# Fitting a minibinder to a nonpolar surface of YdfG

How does a small helical protein hold on to a surface where alanine, proline and methionine lie among charged side chains and exposed backbone? It has to cover the nonpolar parts while leaving the polar groups a partner or access to water. That is the problem a 72-residue minibinder faces on its target, the NADP-dependent 3-hydroxy acid dehydrogenase YdfG from Pseudomonadota. Nothing here is measured; every structure and outcome is predicted.

Target sequence: MSAVTPRPTASSLQDQVIVVTGGSKGIGLATAAELVARGARVALLARDQARLDEALASLPQGRAIAVRADVSRRGDIDAALSQVAAAYGRIDGIINNAGFQFARRIELMPEDEVRRIVDLNFLSVLFCCQSAIPHLRRAGGGRIVNVSSATVRNDNEFSHLAVYSASKAAVEQLSRELRHELKPDGIMVTVFSPGAVATGSIANFDPAAAAEAMQDWLTKGAQWDGVTQPEVIGRAIASCFELPPGVAVEFMEVRPNMPMPKMLESDLGRQAAA

Starting binder: LSEEIKKENERLQKKFRDRSTKAIEKYLPDDPEAKEFFYEFVEELLKLFQGWSEEDQEFLFEIVKILVEAAR

A model of the two together, with the target as the first chain:
């Protein structure tokens, strides 16, 4: 852990009300913690109540609330944002971080994995934007941050992520259109593109599919430059909110740049003649 | 020569499995679902990678360790 920024002297987000989807763990929770450290009031949205309770307990009292919502369902989102507005009196921003990833060969990906990726990565962002816009207008403007992925712009690094990458590319295109459309409302729209982040999400994969993807990544495509800690990503996302009204970070990509010193080129399987 | 390569491969696979098992137990002692995933993931990696070198063993273990720590 290498964060050295003095937090008590930088209340740059004092009393801004910011909603974070996927806020109970990983990047979402790390971002919420950083926003709170900068003076914001945060609403954590996630599906799992027990994880929300743990996340809320890890944050300073009185600076966050947790609202259970399945952001793939528009009605859940509407109800959740109404709750946040009732509790805090306004909404100044939303970070659409909820997402889901499966690594699998395209012809082998089951329909339910495909649908889950599209629902959570793209439709949830669309629905959250639709629901948040009236609240942001009532506040006199605000910020939307849509979390994408470095796989969109760096398509030669990772295989087995085609549906995931396509869903994130759709988020980027949606964001570009919304940026133009919402400009008269004073609503700034940011695409935030993280690279590899140490979130533990691989444990949600099928182990065999994860191993196949890993083999391909290590032997044919992507170079392994390490992972970024969620706290570092959280700091970067929080900084997108620190520009004055009327100024937007339109795109920010943050990737690891820590090539492993022990990594040696290997022709794994070169000696397996049979 | 072929027998020497086979023995070295088996030695390195055992080393990788043993180190990975220790990391899984060290970092995930109270998470049986994550442990089950990583035990199976390690075995799948062992099936897919052949012709191990010492460098491959070190590299793959380092990756497994990073992933296991992240799942903590």
């Amino acid at each position: 852990m290498s964060a050295v920024t003095p937090r008590p002297t930088a209340s740059s987000l004092q009393d801004q009300v910011i909603v974070v989807t996927g806020g109970s763990k990983g990047i979402g929770l790390a971002t919420a913690a950083e926003l709170v450290a900068r003076g914001a009031r945060v609403a954590l949205l996630a599906r799992d109540q027990a994880r929300l309770d743990e996340a809320l307990a890890s944050l300073p009292q009185g600076r966050a609330i947790a609202v259970r919502a399945d952001v793939s369902r528009r009605g859940d989102i509407d109800a959740a944002l109404s709750q946040v507005a009732a509790a805090y009196g306004r909404i100044d921003g939303i970070i659409n971080n909820a997402g889901f990833q499966f690594a699998r060969r395209i012809e082998l990906m089951p329909e339910d994995e495909v649908r889950r990726i599209v629902d959570l990565n793209f439709l949830s962002v669309l629905f959250c934007c639709q629901s948040a816009i009236p609240h942001l207008r009532r506040a006199g403007g605000g910020r939307i941050v849509n979390v994408s992925s470095a796989t969109v712009r760096n398509d030669n690094e990772f295989s087995h992520l085609a549906v995931y990458s396509a869903s994130k590319a759709a988020v980027e295109q949606l964001s570009r259109e919304l940026r133009h459309e919402l400009k008269p409302d004073g609503i700034m729209v940011t695409v935030f593109s993280p690279g590899a982040v140490a979130t533990g999400s691989i444990a949600n994969f099928d182990p065999a599919a994860a191993a196949e993807a890993m083999q391909d990544w290590l032997t044919k495509g992507a170079q392994w430059d390490g992972v970024t800690q969620p706290e570092v990503i959280g700091r970067a996302i929080a900084s997108c909110f620190e520009l004055p009204p009327g100024v937007a970070v339109e795109f920010m990509e943050v990737r690891p740049n820590m090539p492993m010193p022990k990594m040696l080129e290997s022709d794994l399987g070169r000696q397996a003649a049979a | 020569l072929s027998e020497e390569i086979k023995k070295e491969n088996e030695r390195l696979q055992k080393k990788f499995r043993d180190r990975s098992t220790k990391a899984i137990e060290k970092y995930l002692p109270d998470d049986p679902e994550a442990k089950e995933f990583f035990y199976e993931f390690v075995e799948e990696l062992l099936k897919l990678f052949q012709g191990w070198s010492e460098e491959d063993q070190e590299f793959l273990f380092e990756i497994v360790k990073i992933l296991v720590e992240a799942a903590r």

Each step makes one or more swaps in the running best binder and is compared with it.

## The N-terminus and the helical face

Binder Leu1 sits in a loop with no steady target contact. Does L1M make the binder bind better?

Yes, predicted binding rises greatly, and this becomes the running best. Met1 only grazes target Gln271 and Ala274, too little to explain so large a gain.

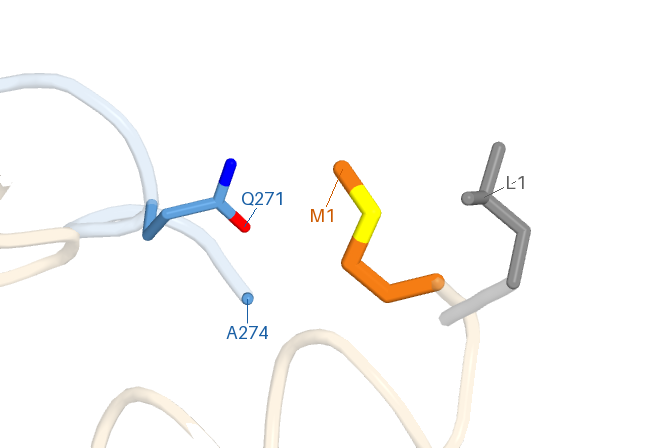
L1M near target Gln271 and Ala274, with the old binder laid onto the new pose, the old side chain gray, the new one orange and target residues blue. Dashes in these pictures mark polar contacts in a single prediction; the text counts only contacts that most of the models share.

Binder Glu44, in helix 2, rests against target Ala208. Is the binder worse after E44I?

Yes, it is predicted to bind far worse, and the swap is dropped. No reliable bound arrangement emerges, so contacts cannot explain the loss. This position may be partly exposed to water, suiting glutamate better than a greasy, β-branched side chain.

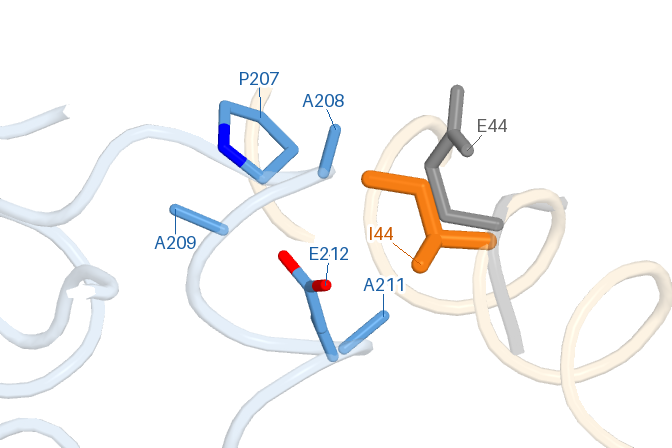
E44I laid onto the earlier pose, near target Pro207, Ala208 and Ala211.

Binder Glu40 in helix 2 touches target Pro207, while Ala70 in helix 3 touches target Ala198 and shares a backbone hydrogen bond with Gly200. Does E40K+A70Q retain, exceed or fall short of the running best's binding?

It falls far short in the prediction, with no dependable pose, and is set aside. The charge reversal or the extra bulk near the target's backbone could be responsible.

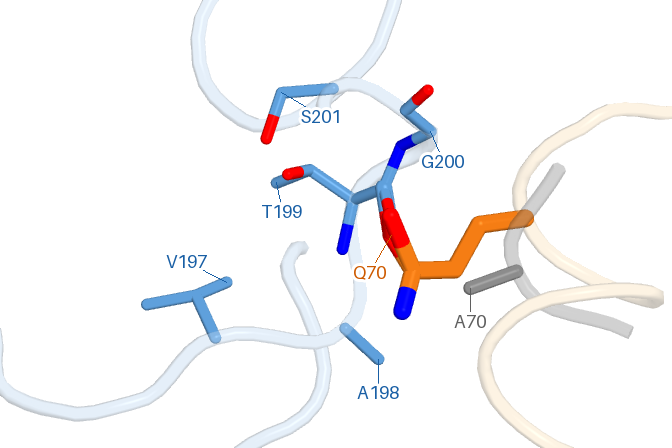
A70Q beside the target stretch from Val197 to Ser201.

Binder Glu44 leans on target Ala208, and Leu60 in helix 3 just brushes target Leu218 and Met263. Does E44P+L60P improve binding?

No, modelled binding is far weaker, and neither swap stays. The binder cannot be placed with confidence. Proline lacks the backbone NH that a helix needs, so either swap may distort its helix.

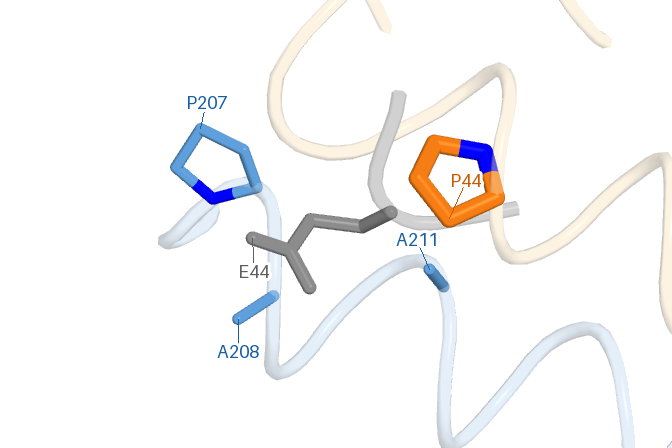
E44P laid onto the earlier pose, near target Pro207, Ala208 and Ala211.

Binder Leu45, in helix 2, lies against target Ala211 and Met214. Does L45I leave the binder worse off?

No, it is expected to bind about the same, and leucine stays. Ile45 touches only Met214, which gains a contact with binder Phe41 and loses one with binder Ile63. The nonpolar cluster seems able to absorb this change of shape.

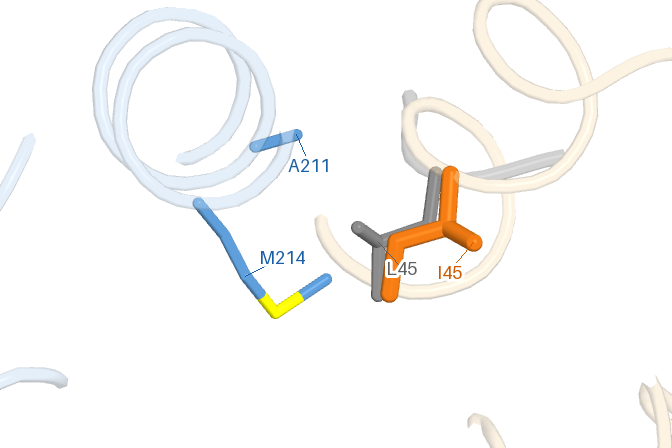
L45I with target Ala211 and Met214.

## Helix 3 and the loop around target Ile202

Binder Lys22 in helix 1 has no lasting target contact, whereas Phe59 in helix 3 meets target Leu218, Met260, Pro261 and Met263. Does K22E+F59L match, exceed or trail the running best?

It exceeds it in predicted binding, and both swaps carry forward. Glu22 stays off the target, and Leu59 keeps all the old partners except Leu218. Binder Ile5 now reaches target Leu268, binder Trp52 meets target Glu265, and binder Asp56 hydrogen-bonds to the backbone of target Leu264. The smaller leucine may let its neighbors settle closer, but neither swap can be credited alone.

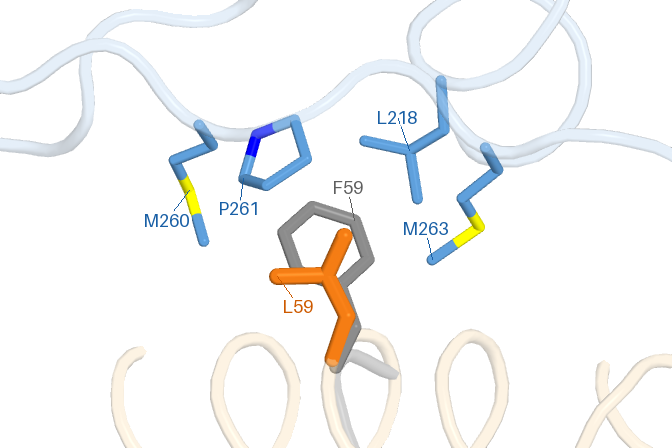
F59L with target Leu218, Met260, Pro261 and Met263.

Binder Leu60 now rests on target Met263, and binder Ala70 lies against target Ala198 and Thr199, its backbone bonded to Gly200. Does L60Y+A70I strengthen binding?

No, computed binding drops steeply, and the pair is discarded. Tyr60 adds target Leu218, and Ile70 adds packing against target Gly200 and Val227, but the backbone hydrogen bond disappears. Binder Ile5 and Trp52 also lose contacts. Extra bulk at either position may unseat the binder even as it touches more locally.

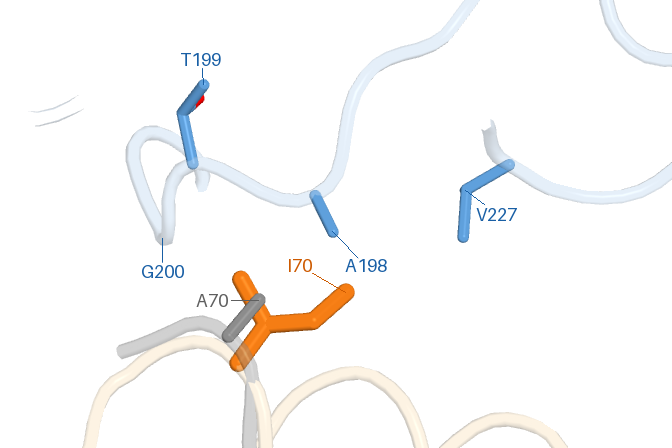
A70I with target Ala198, Thr199, Gly200 and Val227.

Binder Phe38, in helix 2, presses on target Ile202. Is the binder worse after F38M?

Yes, it is predicted to bind worse, so phenylalanine stays. Met38 finds no steady target contact, and binder Ile5 and Trp52 lose contacts too. A rigid ring probably covers Ile202 more dependably than a flexible chain.

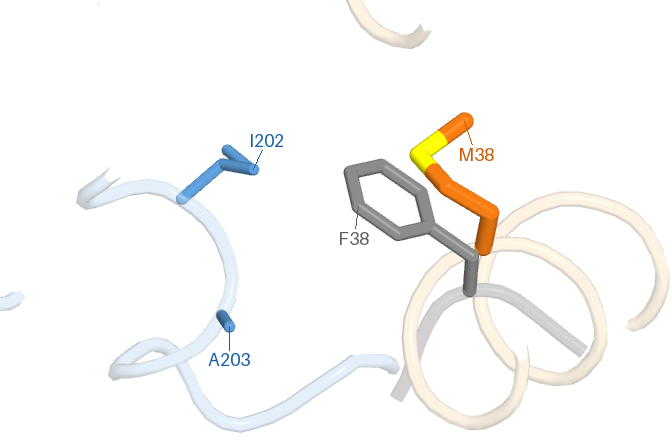
F38M near target Ile202 and Ala203.

## The connecting loop and its flanking helices

Binder Trp52, in the loop between helices 2 and 3, spreads over target Thr219, Met263, Leu264 and Glu265. Does W52R retain, exceed or fall short of the running best's binding?

It exceeds it in the prediction and becomes the running best. Arg52 hydrogen-bonds to the backbone of target Leu264, while binder Asp56 loses that bond and sits near the like-charged target Asp267. Binder Ile5 and Leu60 lose some packing. A positive hydrogen-bond donor may suit this acidic stretch well enough to outweigh those costs.

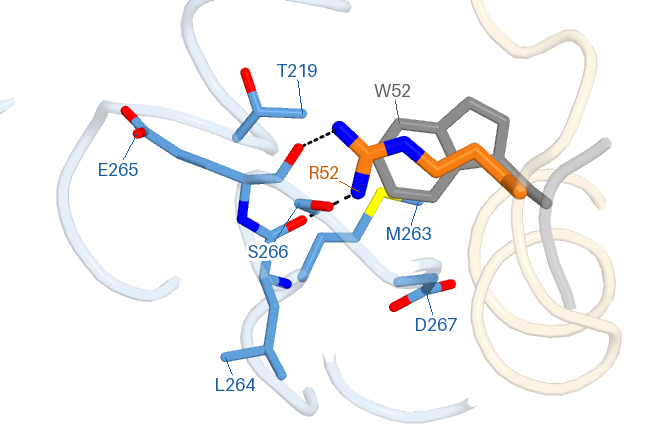
W52R with target Thr219 and the stretch from Met263 to Asp267.

Binder Glu44 touches target Ala208, and Ala71, at the end of helix 3, skims target Gly200. Does E44P+A71K make binding better?

No, modelled binding is far worse, and both swaps are dropped. The binder shifts, bringing Pro44 onto target Ala211 and Lys71 onto target Ala203, close to the target's positive Arg51. Binder Phe38 loses target Ile202, and binder Ala70 loses its backbone bond. Helix distortion and charge repulsion are both plausible causes.

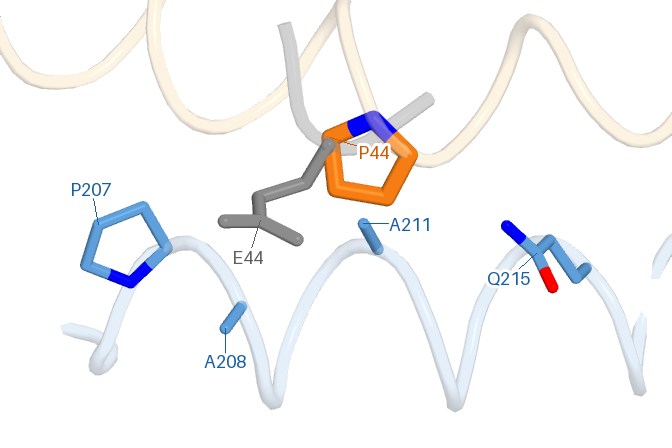
E44P with target Pro207, Ala208, Ala211 and Gln215.

## The face of helix 2

Binder Phe41 contacts target Ile202, Ala210 and Ala211, and binder Leu45 contacts target Ala211 and Met214. Is the binder worse after F41P+L45K?

Yes, predicted binding is far poorer, and the running best stands. No trustworthy pose is found. Proline removes a ring and may bend the helix, while lysine brings charge into a nonpolar patch; either could account for the loss.

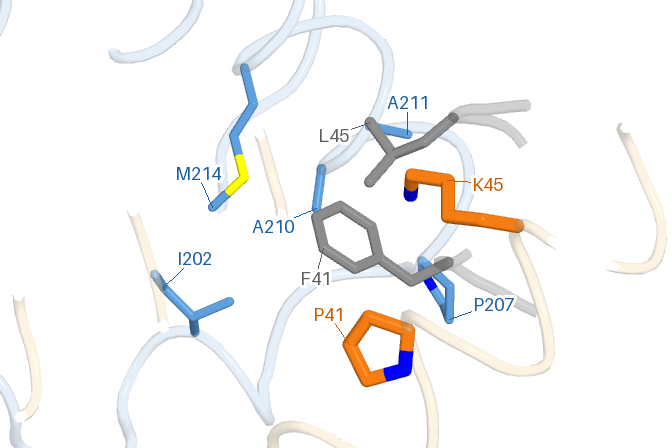
F41P+L45K with target Ile202, Pro207, Ala210, Ala211 and Met214.

Binder Phe37 nestles among target Ile202, Ala203, Phe205, Pro207 and Ala210. Does F37W match, surpass or trail the running best?

It roughly matches it in computed binding and is not adopted. Trp37 keeps those partners and hydrogen-bonds to the backbone of Phe205. Binder Arg52 gains target Leu268, but binder Phe38 loses Ile202, so gains and losses may cancel.

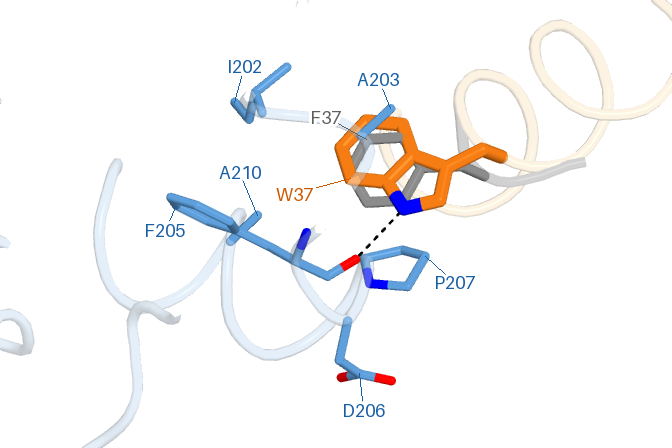
F37W among target Ile202, Ala203, Phe205, Pro207 and Ala210.

Binder Leu48 lies against target Ala211 and Gln215, and its backbone hydrogen-bonds to Gln215. Does L48D improve binding?

No, binding is expected to weaken, and leucine stays. Asp48 trades those contacts for a hydrogen bond to target Ser266. Some contacts form elsewhere, but binder Leu45 leaves target Met214, and binder Phe49 leaves target Gln215 and Met263. The new polar bonds apparently cannot repay the lost packing.

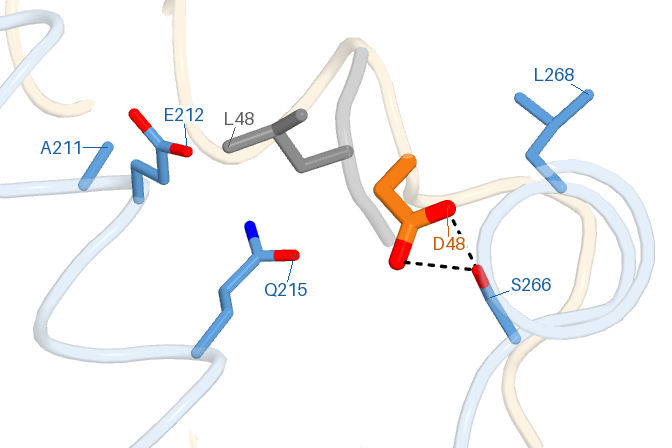
L48D with target Ala211, Glu212, Gln215, Ser266 and Leu268.

Binder Glu40 rests on target Pro207. Is the binder worse after E40D?

No, predicted binding is about the same, and glutamate is kept. Asp40 still reaches Pro207, suggesting that this contact does not need the longer side chain.

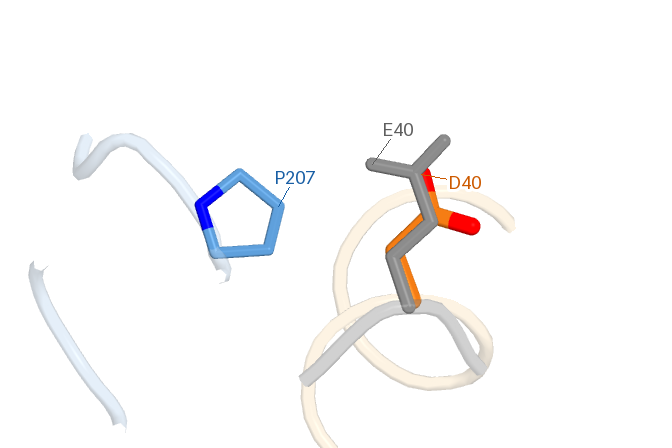
E40D beside target Pro207.

## The middle of helix 3

Binder Ile63 sits among target Met214, Leu218, Trp224 and Met260. Does I63V retain, exceed or fall short of the running best's binding?

It retains about the same modelled binding, so isoleucine remains. Val63 keeps the same partners, and binder Ile66 picks up Met260, perhaps making up for the missing carbon.

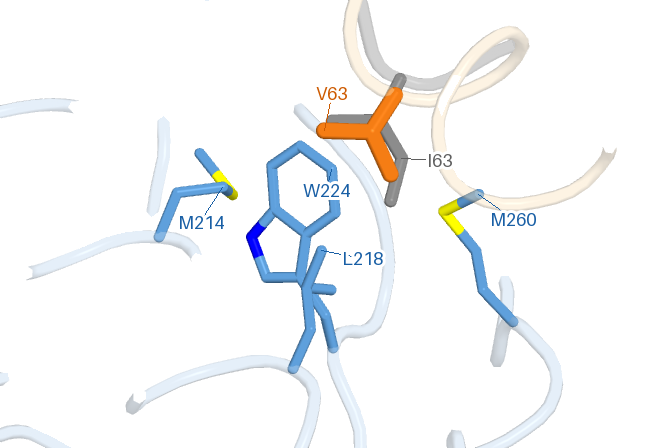
I63V among target Met214, Leu218, Trp224 and Met260.

## The whole interface

The best design overall carries L1M+K22E+W52R+F59L. It is predicted to bind far better than the start, with a confidently modelled interface.

Final binder: MSEEIKKENERLQKKFRDRSTEAIEKYLPDDPEAKEFFYEFVEELLKLFQGRSEEDQELLFEIVKILVEAAR

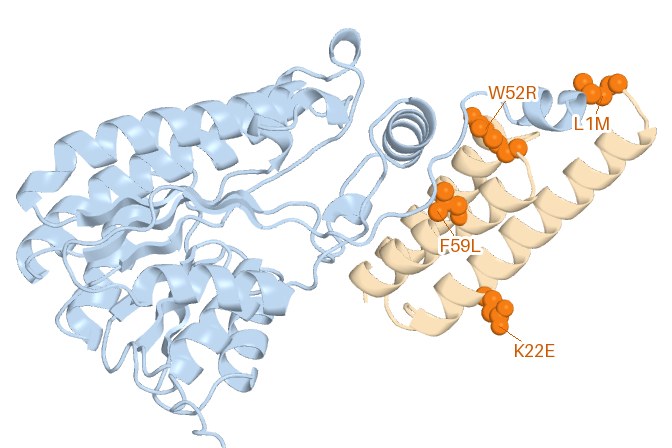
The final complex, with the target pale blue, the binder pale orange and side chains that differ from the start as orange spheres.

What does this target want from a binder? The predictions favor a nonpolar face on intact helices. Binder Phe37, Phe38, Phe41 and Leu67 gather around target Ile202, and binder Leu45, Leu48 and Phe49 follow the target helix from Ala211 to Leu218. Binder Leu59, Ile63 and Ile66 cover the patch that includes target Trp224, Val227 and Met260. Phenylalanine is preferred to methionine at binder position 38, and leucine to aspartate at 48, while similar side chains are tolerated at 37, 40, 45 and 63.

Around that face, the predictions favor glutamate at binder position 44 and arginine at 52, bonded to the target's backbone. They also favor Met1, for unclear reasons, and Glu22 with Leu59 as a pair. A small residue at 70 appears safest beside target Gly200. Bulk there, prolines within the helices, charge in the nonpolar face and a positive residue near target Arg51 all look best avoided, though each appears only alongside another swap.